Scientist: A phenylalanine sits in a loop at the edge of this site, on a bacterial RNA pyrophosphohydrolase. The target sequence is MPVRNSAKALVLHDGKILVNRCVSRFGDYYALPGGGQDEGETLTEAVRRELLEETGHLVTPVRLSGVYERICQNREGGLSHKVYFVFLCRLDDQEQLVPTEQDRFQVGMEWVDVKELRRKNLFPRAIRDNLPGLIGFGETLFLGSEREK

The starting minibinder, 75 residues long, is DIGWDLLEIALENSKELSKLLDKGKSDDEKQAELIKFMKEKGESDEHIEVIKDKAFAKYFIGLLKFINASGGESV

Here is the predicted structure of the unmutated complex.
């Protein structure tokens, strides 16, 4: 199985971060918006495209704040190997774009106060545990590698 | 956690601090103003000690600018 790149966004606006509320059989959790990098696409192009598709927002990536690697065994015994690239993003001034696809892009999306995120079930845990450093204007953080069965 | 504490300080004070950290000041002047501000607000010695590191102060000032631009009126 190929190694896949995923571009994720930390979008900060008015002290809030845009997160996707997800429901699983183990309970509710939050995740950063974003997704897989397409062939021929830069990482910053991928994060902008994914945010527009998922949320209807245009964002400007301002820096690569973190990188995280996850290797796990999928249900069929193969490997799922992803490298996550987390970009700190600014919400563009012209955020009010086409509203007609709101059902697809607005399901599960929430603006959550950064201070409240300390107590939320944000995944992956490496991102939640390092959120202040990912937002801070420091060096890009390598958050480590996780290997799961 | 000191990282969360510093982030909260930046979020709560970005507008006031952005006025103190005007682009006409040197990095050393900005660091000194930031330390003075934190002392006047009664911030802990632990938090102030971190800001005395010039590299960190520069990152923290960048964070303040980003927060202010991301939540405020455009300049």
């Amino acid at each position: 199985m190929p190694v896949r790149n995923s571009a994720k966004a930390l979008v900060l606006h008015d002290g809030k971060i845009l997160v996707n509320r997800c429901v699983s059989r183990f309970g509710d959790y939050y995740a950063l918006p974003g997704g897989g990098q397409d062939e021929g696409e830069t990482l910053t192009e991928a994060v902008r495209r994914e945010l527009l598709e998922e949320t209807g927002h245009l964002v400007t990536p301002v820096r690569l704040s973190g990188v995280y690697e996850r290797i796990c065994q999928n249900r069929e015994g193969g490997l799922s190997h992803k490298v996550y690239f987390v970009f700190l993003c600014r919400l563009d001034d012209q955020e009010q774009l086409v509203p007609t696809e709101q059902d697809r892009f607005q399901v599960g999306m929430e603006w959550v106060d950064v201070k409240e995120l300390r107590r939320k079930n944000l995944f992956p845990r490496a991102i939640r545990d390092n959120l202040p450093g990912l937002i801070g204007f420091g060096e890009t953080l390598f958050l480590g590698s996780e290997r799961e069965k | 956690d000191i990282g969360w504490d510093l982030l909260e300080i930046a979020l709560e004070n970005s507008k006031e601090l952005s006025k103190l950290l005007d682009k006409g000041k040197s990095d050393d002047e900005k660091q000194a103003e930031l330390i003075k501000f934190m002392k006047e607000k009664g911030e802990s010695d632990e938090h102030i000690e971190v800001i005395k590191d010039k590299a960190f102060a520069k990152y923290f000032i960048g964070l303040l600018k980003f927060i202010n631009a991301s939540g405020g009126e455009s300049v």

How do they meet?

Colleague: The binder's first helix sets Trp4, Leu7 and Leu11 against a nonpolar target patch around Val114 and Pro132, while its Glu8 and Glu12 pair with target Arg118 and Lys115. Its fourth helix runs from that phenylalanine, target Phe137, to the strands bearing target Leu12 and Leu88. All structures and changes in binding here come from computation, not measurement.

Scientist: Take L7M with E8D. Binder Leu7 touches target Val114, Pro132 and Ile135, and Glu8 lies against Lys115 while pairing with Arg118.

Colleague: This variant scores far below the starting design and has no reliable placement on the target. Methionine is more flexible and aspartate has less reach, but either substitution could be responsible.

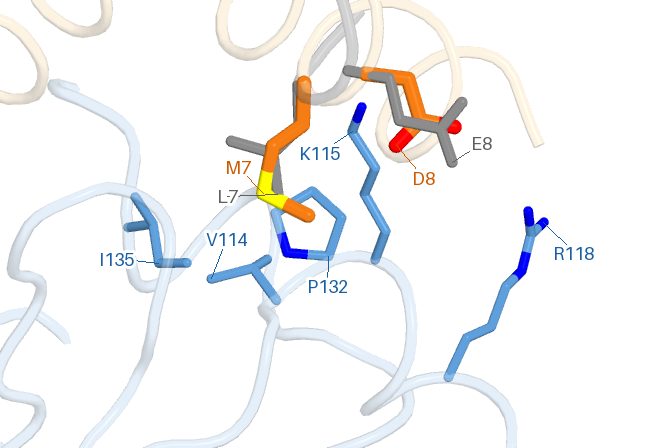
L7M and E8D near target Val114, Lys115 and Arg118, with old side chains gray, new ones orange and target residues blue. Each close-up shows one of several predicted models, with close polar atoms joined by dashes; a bond that most other predictions lack is treated as absent in the text.

Scientist: What about L7V with Y59N? Binder Tyr59 rests against target Phe137 and Gly138.

Colleague: The variant scores about level, so the start remains the running best. Val7 keeps target Pro132 and Ile135 but loses Val114. Asn59 keeps the tyrosine's partners and hydrogen-bonds to the Phe137 backbone, which may offset that loss.

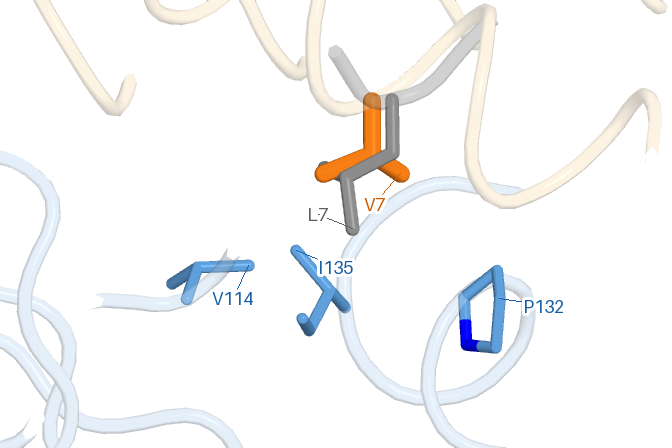
L7V beside target Val114, Pro132 and Ile135.

Scientist: And L63G with F66L? Binder Leu63 covers target Ile135 and Gly136, while Phe66 meets Leu12, Val62, Leu88, Cys89 and Phe137.

Colleague: The modelled interface deteriorates sharply, and the binder's position becomes uncertain. Both substitutions remove nonpolar bulk, and glycine may also loosen the helix.

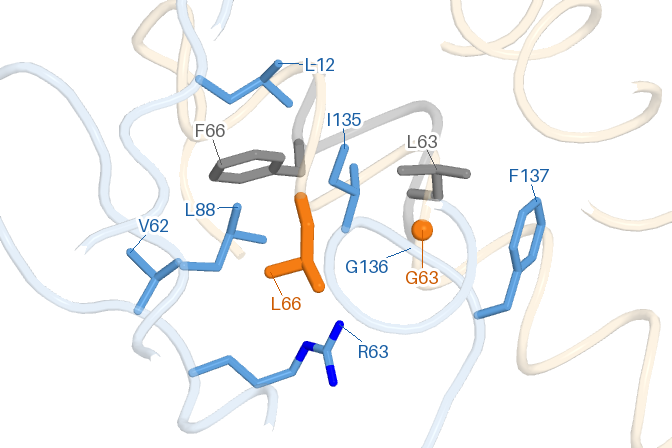
L63G and F66L near target Leu12, Leu88 and Ile135.

Scientist: Next, S70L with G71H. Binder Ser70 hydrogen-bonds through its backbone to target His13 and Asp14, and Gly71 grazes Asp14.

Colleague: That scores below the running best, with no dependable binding arrangement. Larger side chains may crowd the helix end where it approaches the target.

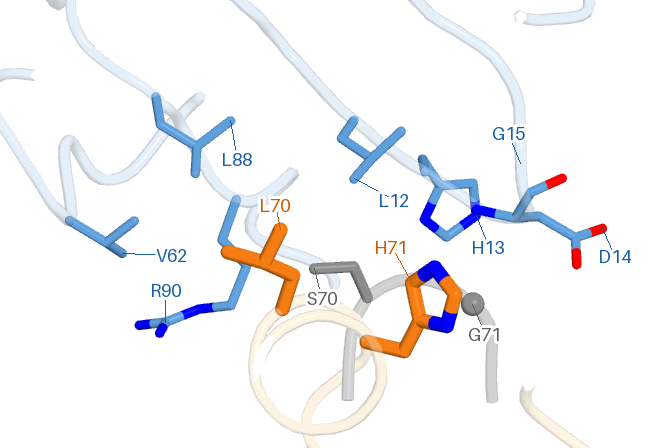
S70L and G71H near target His13 and Asp14.

Scientist: I51M with Y59F? Binder Ile51 has no lasting target contact, and Tyr59 lies by target Phe137 and Gly138.

Colleague: The modelled interface deteriorates. Met51 stays clear, and Phe59 touches only target Gly136. Binder Asp5 gains a salt bridge to target Arg118, but binder Phe66 leaves target Cys89. The altered packing may be the cost, though neither substitution is isolated.

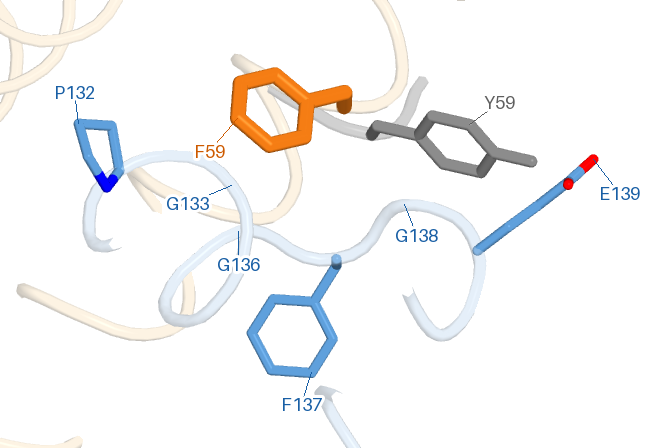
Y59F near target Gly136, Phe137 and Gly138.

Scientist: Suppose L7T comes alone, replacing the leucine against target Val114, Pro132 and Ile135.

Colleague: It scores far below the running best, and the model finds no convincing fit. Threonine is shaped like valine, which was tolerated alongside Y59N, so a hydroxyl in this nonpolar patch is the likely problem.

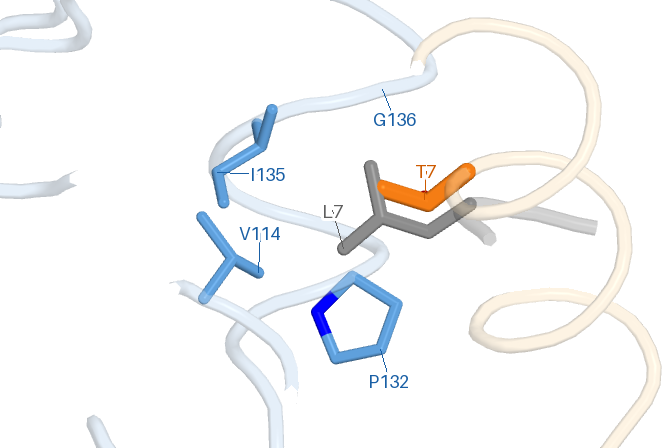
L7T beside target Val114, Pro132 and Ile135.

Scientist: Now A69L with G72S. Binder Ala69 just brushes target Arg90, as Gly72 does Asp14.

Colleague: The modelled interface improves greatly, and this becomes the running best. Leu69 reaches target Val62, while Ser72 holds no steady contact. The binder shifts, so its Asp1 and Asp5 engage target Arg118 and its Leu11 meets target Leu12, although some contacts go, including binder Ser70's bond to target His13. The leucine plausibly reseats the binder, but the credit belongs to the pair.

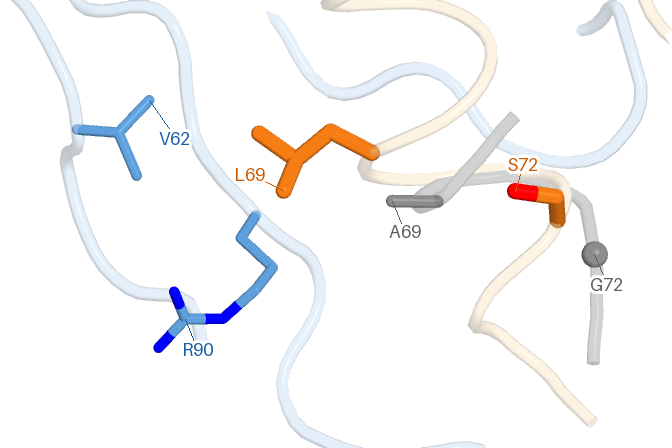
A69L and G72S with target Val62 and Arg90.

Scientist: On that background, Y59M? Binder Tyr59 now touches target Pro132, Gly136 and Phe137, and hydrogen-bonds to the Pro132 backbone.

Colleague: This variant scores below the running best. Met59 retains only target Phe137, and binder Asp1 and Leu11 lose their new contacts. In this setting, methionine apparently cannot replace the tyrosine's hold on target Pro132.

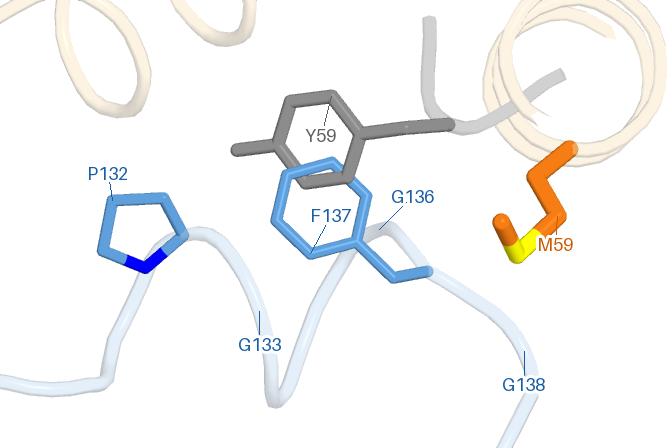
Y59M near target Pro132, Gly136 and Phe137.

Scientist: D22K reverses a charge in a binder loop that has no steady contact with the target.

Colleague: The modelled interface deteriorates. Lys22 also stays away, and binder Ser70 even regains target His13, so the contacts don't explain the drop.

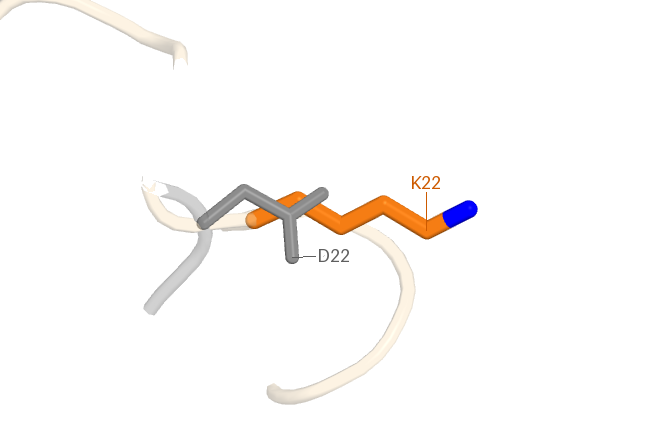
D22K, with no target residue close enough to draw.

Scientist: How about D5H with I67K? Binder Asp5 pairs with target Arg118, and Ile67 leans on target Leu12.

Colleague: The pair scores far below the running best, leaving the binder without a trustworthy placement. One substitution removes an acid beside arginine and the other brings a charge to a nonpolar contact, so both could hurt.

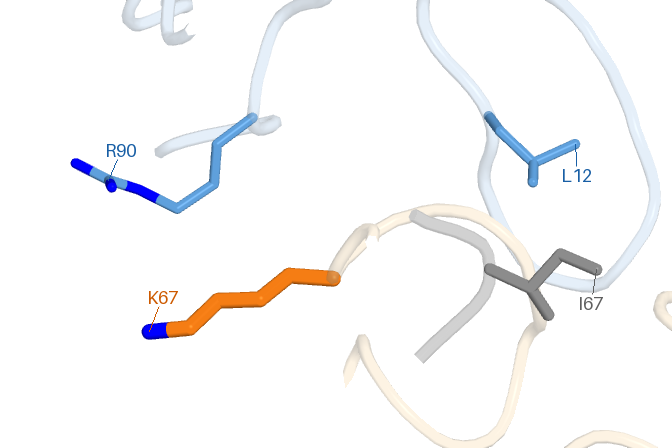
I67K near target Leu12 and Arg90, with the variant laid onto the earlier design's pose.

Scientist: Then E8Y with S70Y. Binder Glu8 meets target Lys115 and Arg118, while Ser70 now touches target Leu12 and hydrogen-bonds to its backbone.

Colleague: The modelled interface deteriorates severely. Tyr8 keeps target Lys115 without the salt bridge, and Tyr70 trades target Leu12 for Arg90. Binder Leu7 also loses target Ile135, suggesting that the added bulk unsettles the fit.

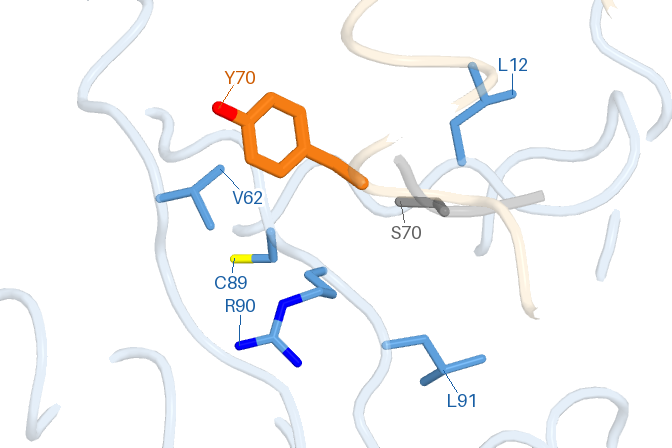
S70Y near target Leu12, Val62 and Arg90.

Scientist: Y59M with L69I? Binder Tyr59 holds target Pro132, Gly136 and Phe137, and Leu69 holds Val62.

Colleague: Together they score far below the running best. Met59 lies by target Phe137 and Gly138, and Ile69 makes no lasting contact. The drop exceeds that of Y59M alone, suggesting that isoleucine, branched nearer the backbone, lacks leucine's reach here.

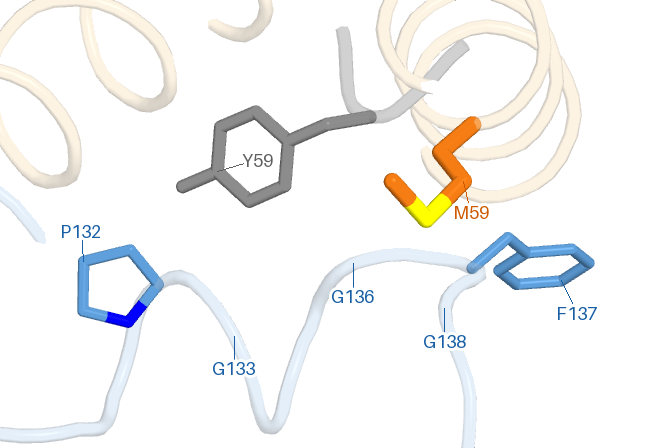
Y59M near target Pro132, Phe137 and Gly138.

Scientist: L63A shortens the binder leucine lying over target Ile135 and Gly136.

Colleague: It scores below the running best. Ala63 only skims those residues. Since alanine suits helices well, lost nonpolar packing is the likelier cause.

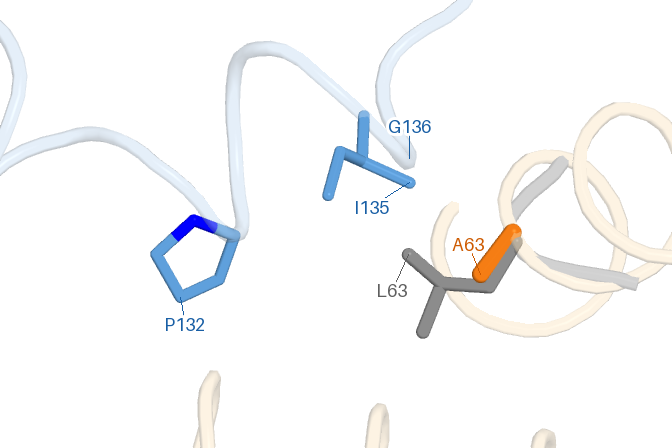
L63A beside target Ile135 and Gly136.

Scientist: What of A55K with F56M? Neither binder residue steadily touches the target.

Colleague: This variant scores above the running best and replaces it. Lys55 reaches target Phe137, probably laying its hydrocarbon stem along the ring. Met56 remains off the interface, though it could contribute indirectly.

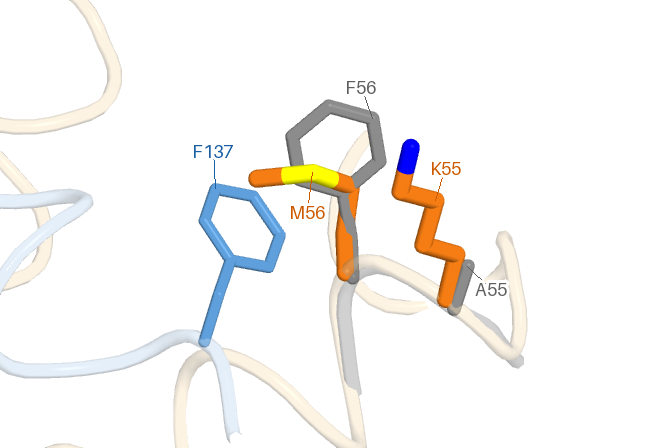
A55K and F56M with target Phe137.

Scientist: Consider E8N with Y59L. Binder Glu8 still meets target Lys115 and Arg118. Tyr59 touches Pro132, Gly136 and Phe137, now without its hydrogen bond.

Colleague: The modelled interface holds about steady, and the running best stays. Asn8 makes only glancing contact, and Leu59 keeps target Gly136 and Phe137. Binder Trp4 gains a hydrogen bond to the target Arg128 backbone, while binder Ile67 leaves target Leu12. The salt bridge seems dispensable here, unless the gain masks its loss.

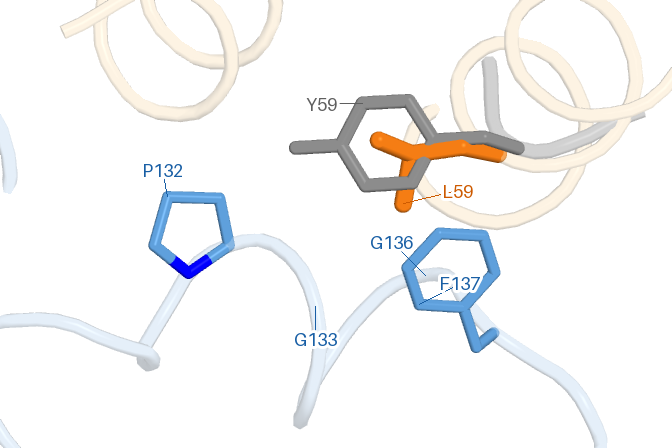
Y59L near target Pro132, Gly136 and Phe137.

Scientist: And G62P? Binder Gly62, in the fourth helix, lightly touches target Ile135 and Gly136.

Colleague: The variant scores far below the running best. Pro62 meets target Phe137, but the binder shifts, its Asp1 and Asp5 leaving target Arg118 and its Leu7 leaving Val114. Proline lacks the amide hydrogen a helix needs, so distortion is a likely cause.

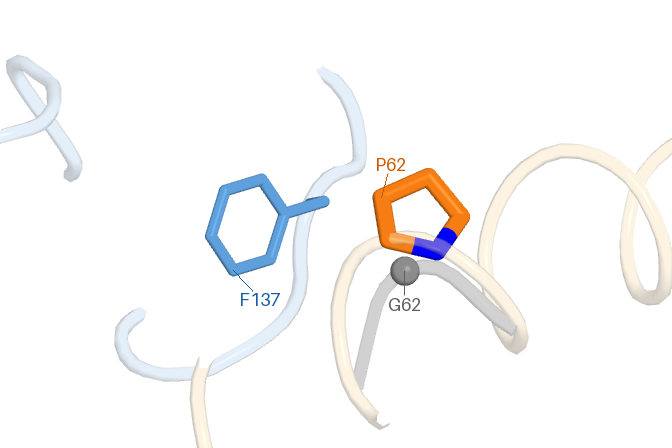
G62P beside target Phe137, with the old binder laid onto the new pose.

Scientist: L63S with L69W? Binder Leu63 covers target Ile135 and Gly136, and Leu69 now touches both Val62 and Arg90.

Colleague: The modelled interface deteriorates greatly. Trp69 keeps the same partners, but Ser63 only grazes the target. Binder Lys55 loses target Phe137, and binder Tyr59 loses target Pro132. A small polar residue at 63 probably leaves a gap, as alanine seems to, and tryptophan's bulk may add to the cost.

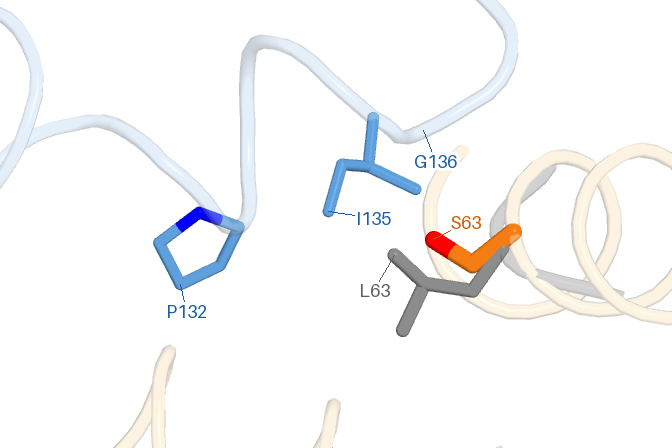
L63S near target Pro132, Ile135 and Gly136.

Scientist: What does Y59M do with Lys55 and Met56 present? Binder Tyr59 lies against target Pro132, Gly136 and Phe137.

Colleague: Here it scores above the running best and is carried forward. Met59 keeps all those partners, and binder Trp4 bonds to the target Arg128 backbone, though binder Leu69 loses target Arg90. The same substitution hurt before, so its neighbours evidently matter. Perhaps they help seat the methionine, and the tyrosine no longer has a hydrogen bond to lose.

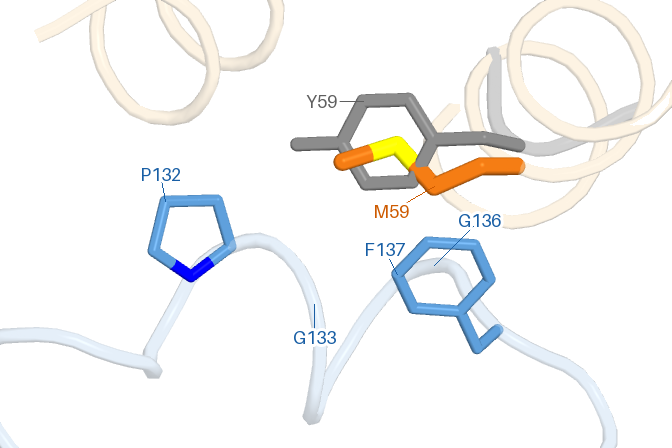
Y59M beside target Pro132, Gly136 and Phe137.

Scientist: Take L7F with L63W. Binder Leu7 touches target Val114, Pro132 and Ile135, and Leu63 touches Ile135 and Gly136.

Colleague: This pair scores far below the running best. Both rings keep the old partners, and Trp63 adds a hydrogen bond to the target Pro132 backbone, but binder Met59 loses Pro132. Large rings may crowd this shared patch, though the contacts alone don't establish that.

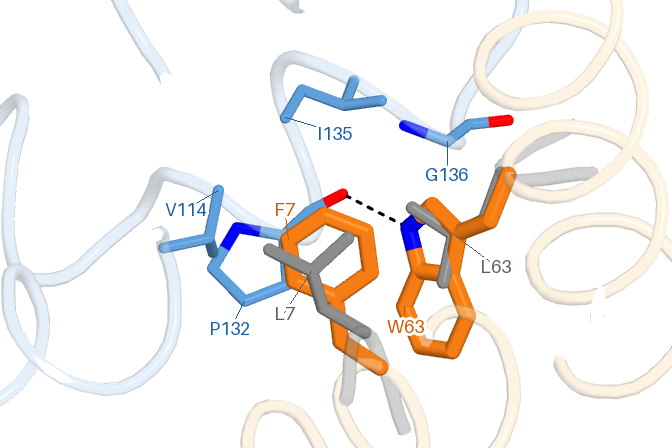
L7F and L63W near target Val114, Pro132 and Ile135.

Scientist: Which design is best overall?

Colleague: The one carrying A55K, F56M, Y59M, A69L and G72S. It scores far above the start, with a confidently predicted interface, and its sequence is DIGWDLLEIALENSKELSKLLDKGKSDDEKQAELIKFMKEKGESDEHIEVIKDKKMAKMFIGLLKFINLSGSESV

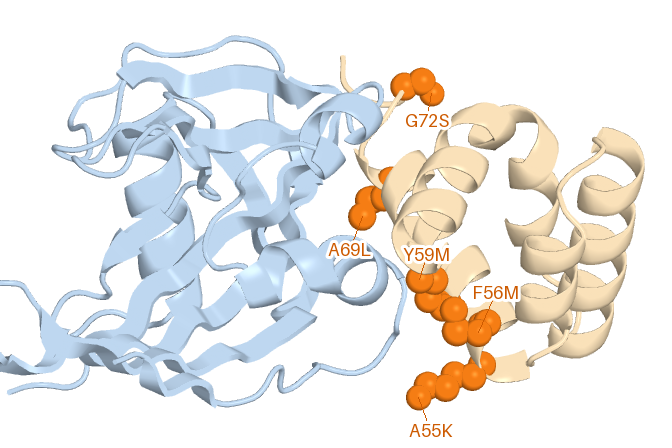
The final complex, with the target pale blue, the binder pale orange and side chains differing from the start as orange spheres.

Scientist: So what does this target want from a binder?

Colleague: The predictions favor a nonpolar core of well-matched size. That means leucines at binder positions 7 and 63 around target Ile135, with binder Leu11, Phe66 and Ile67 against target Leu12. Binder Trp4 spans target Val114 to Pro132, although it was never varied.

At the edges, they favor leucine at 69 toward target Val62, a small residue at 70, and lysine at 55 with methionine at 59 beside target Phe137, the choice at 59 depending on its neighbours. Acids at binder positions 5, 8 and 12 complement target Arg118 and Lys115, though Glu8 may be replaceable.

They disfavor polar residues in the core, shrinking Leu63, enlarging both core leucines to aromatic rings, and putting proline within the fourth helix.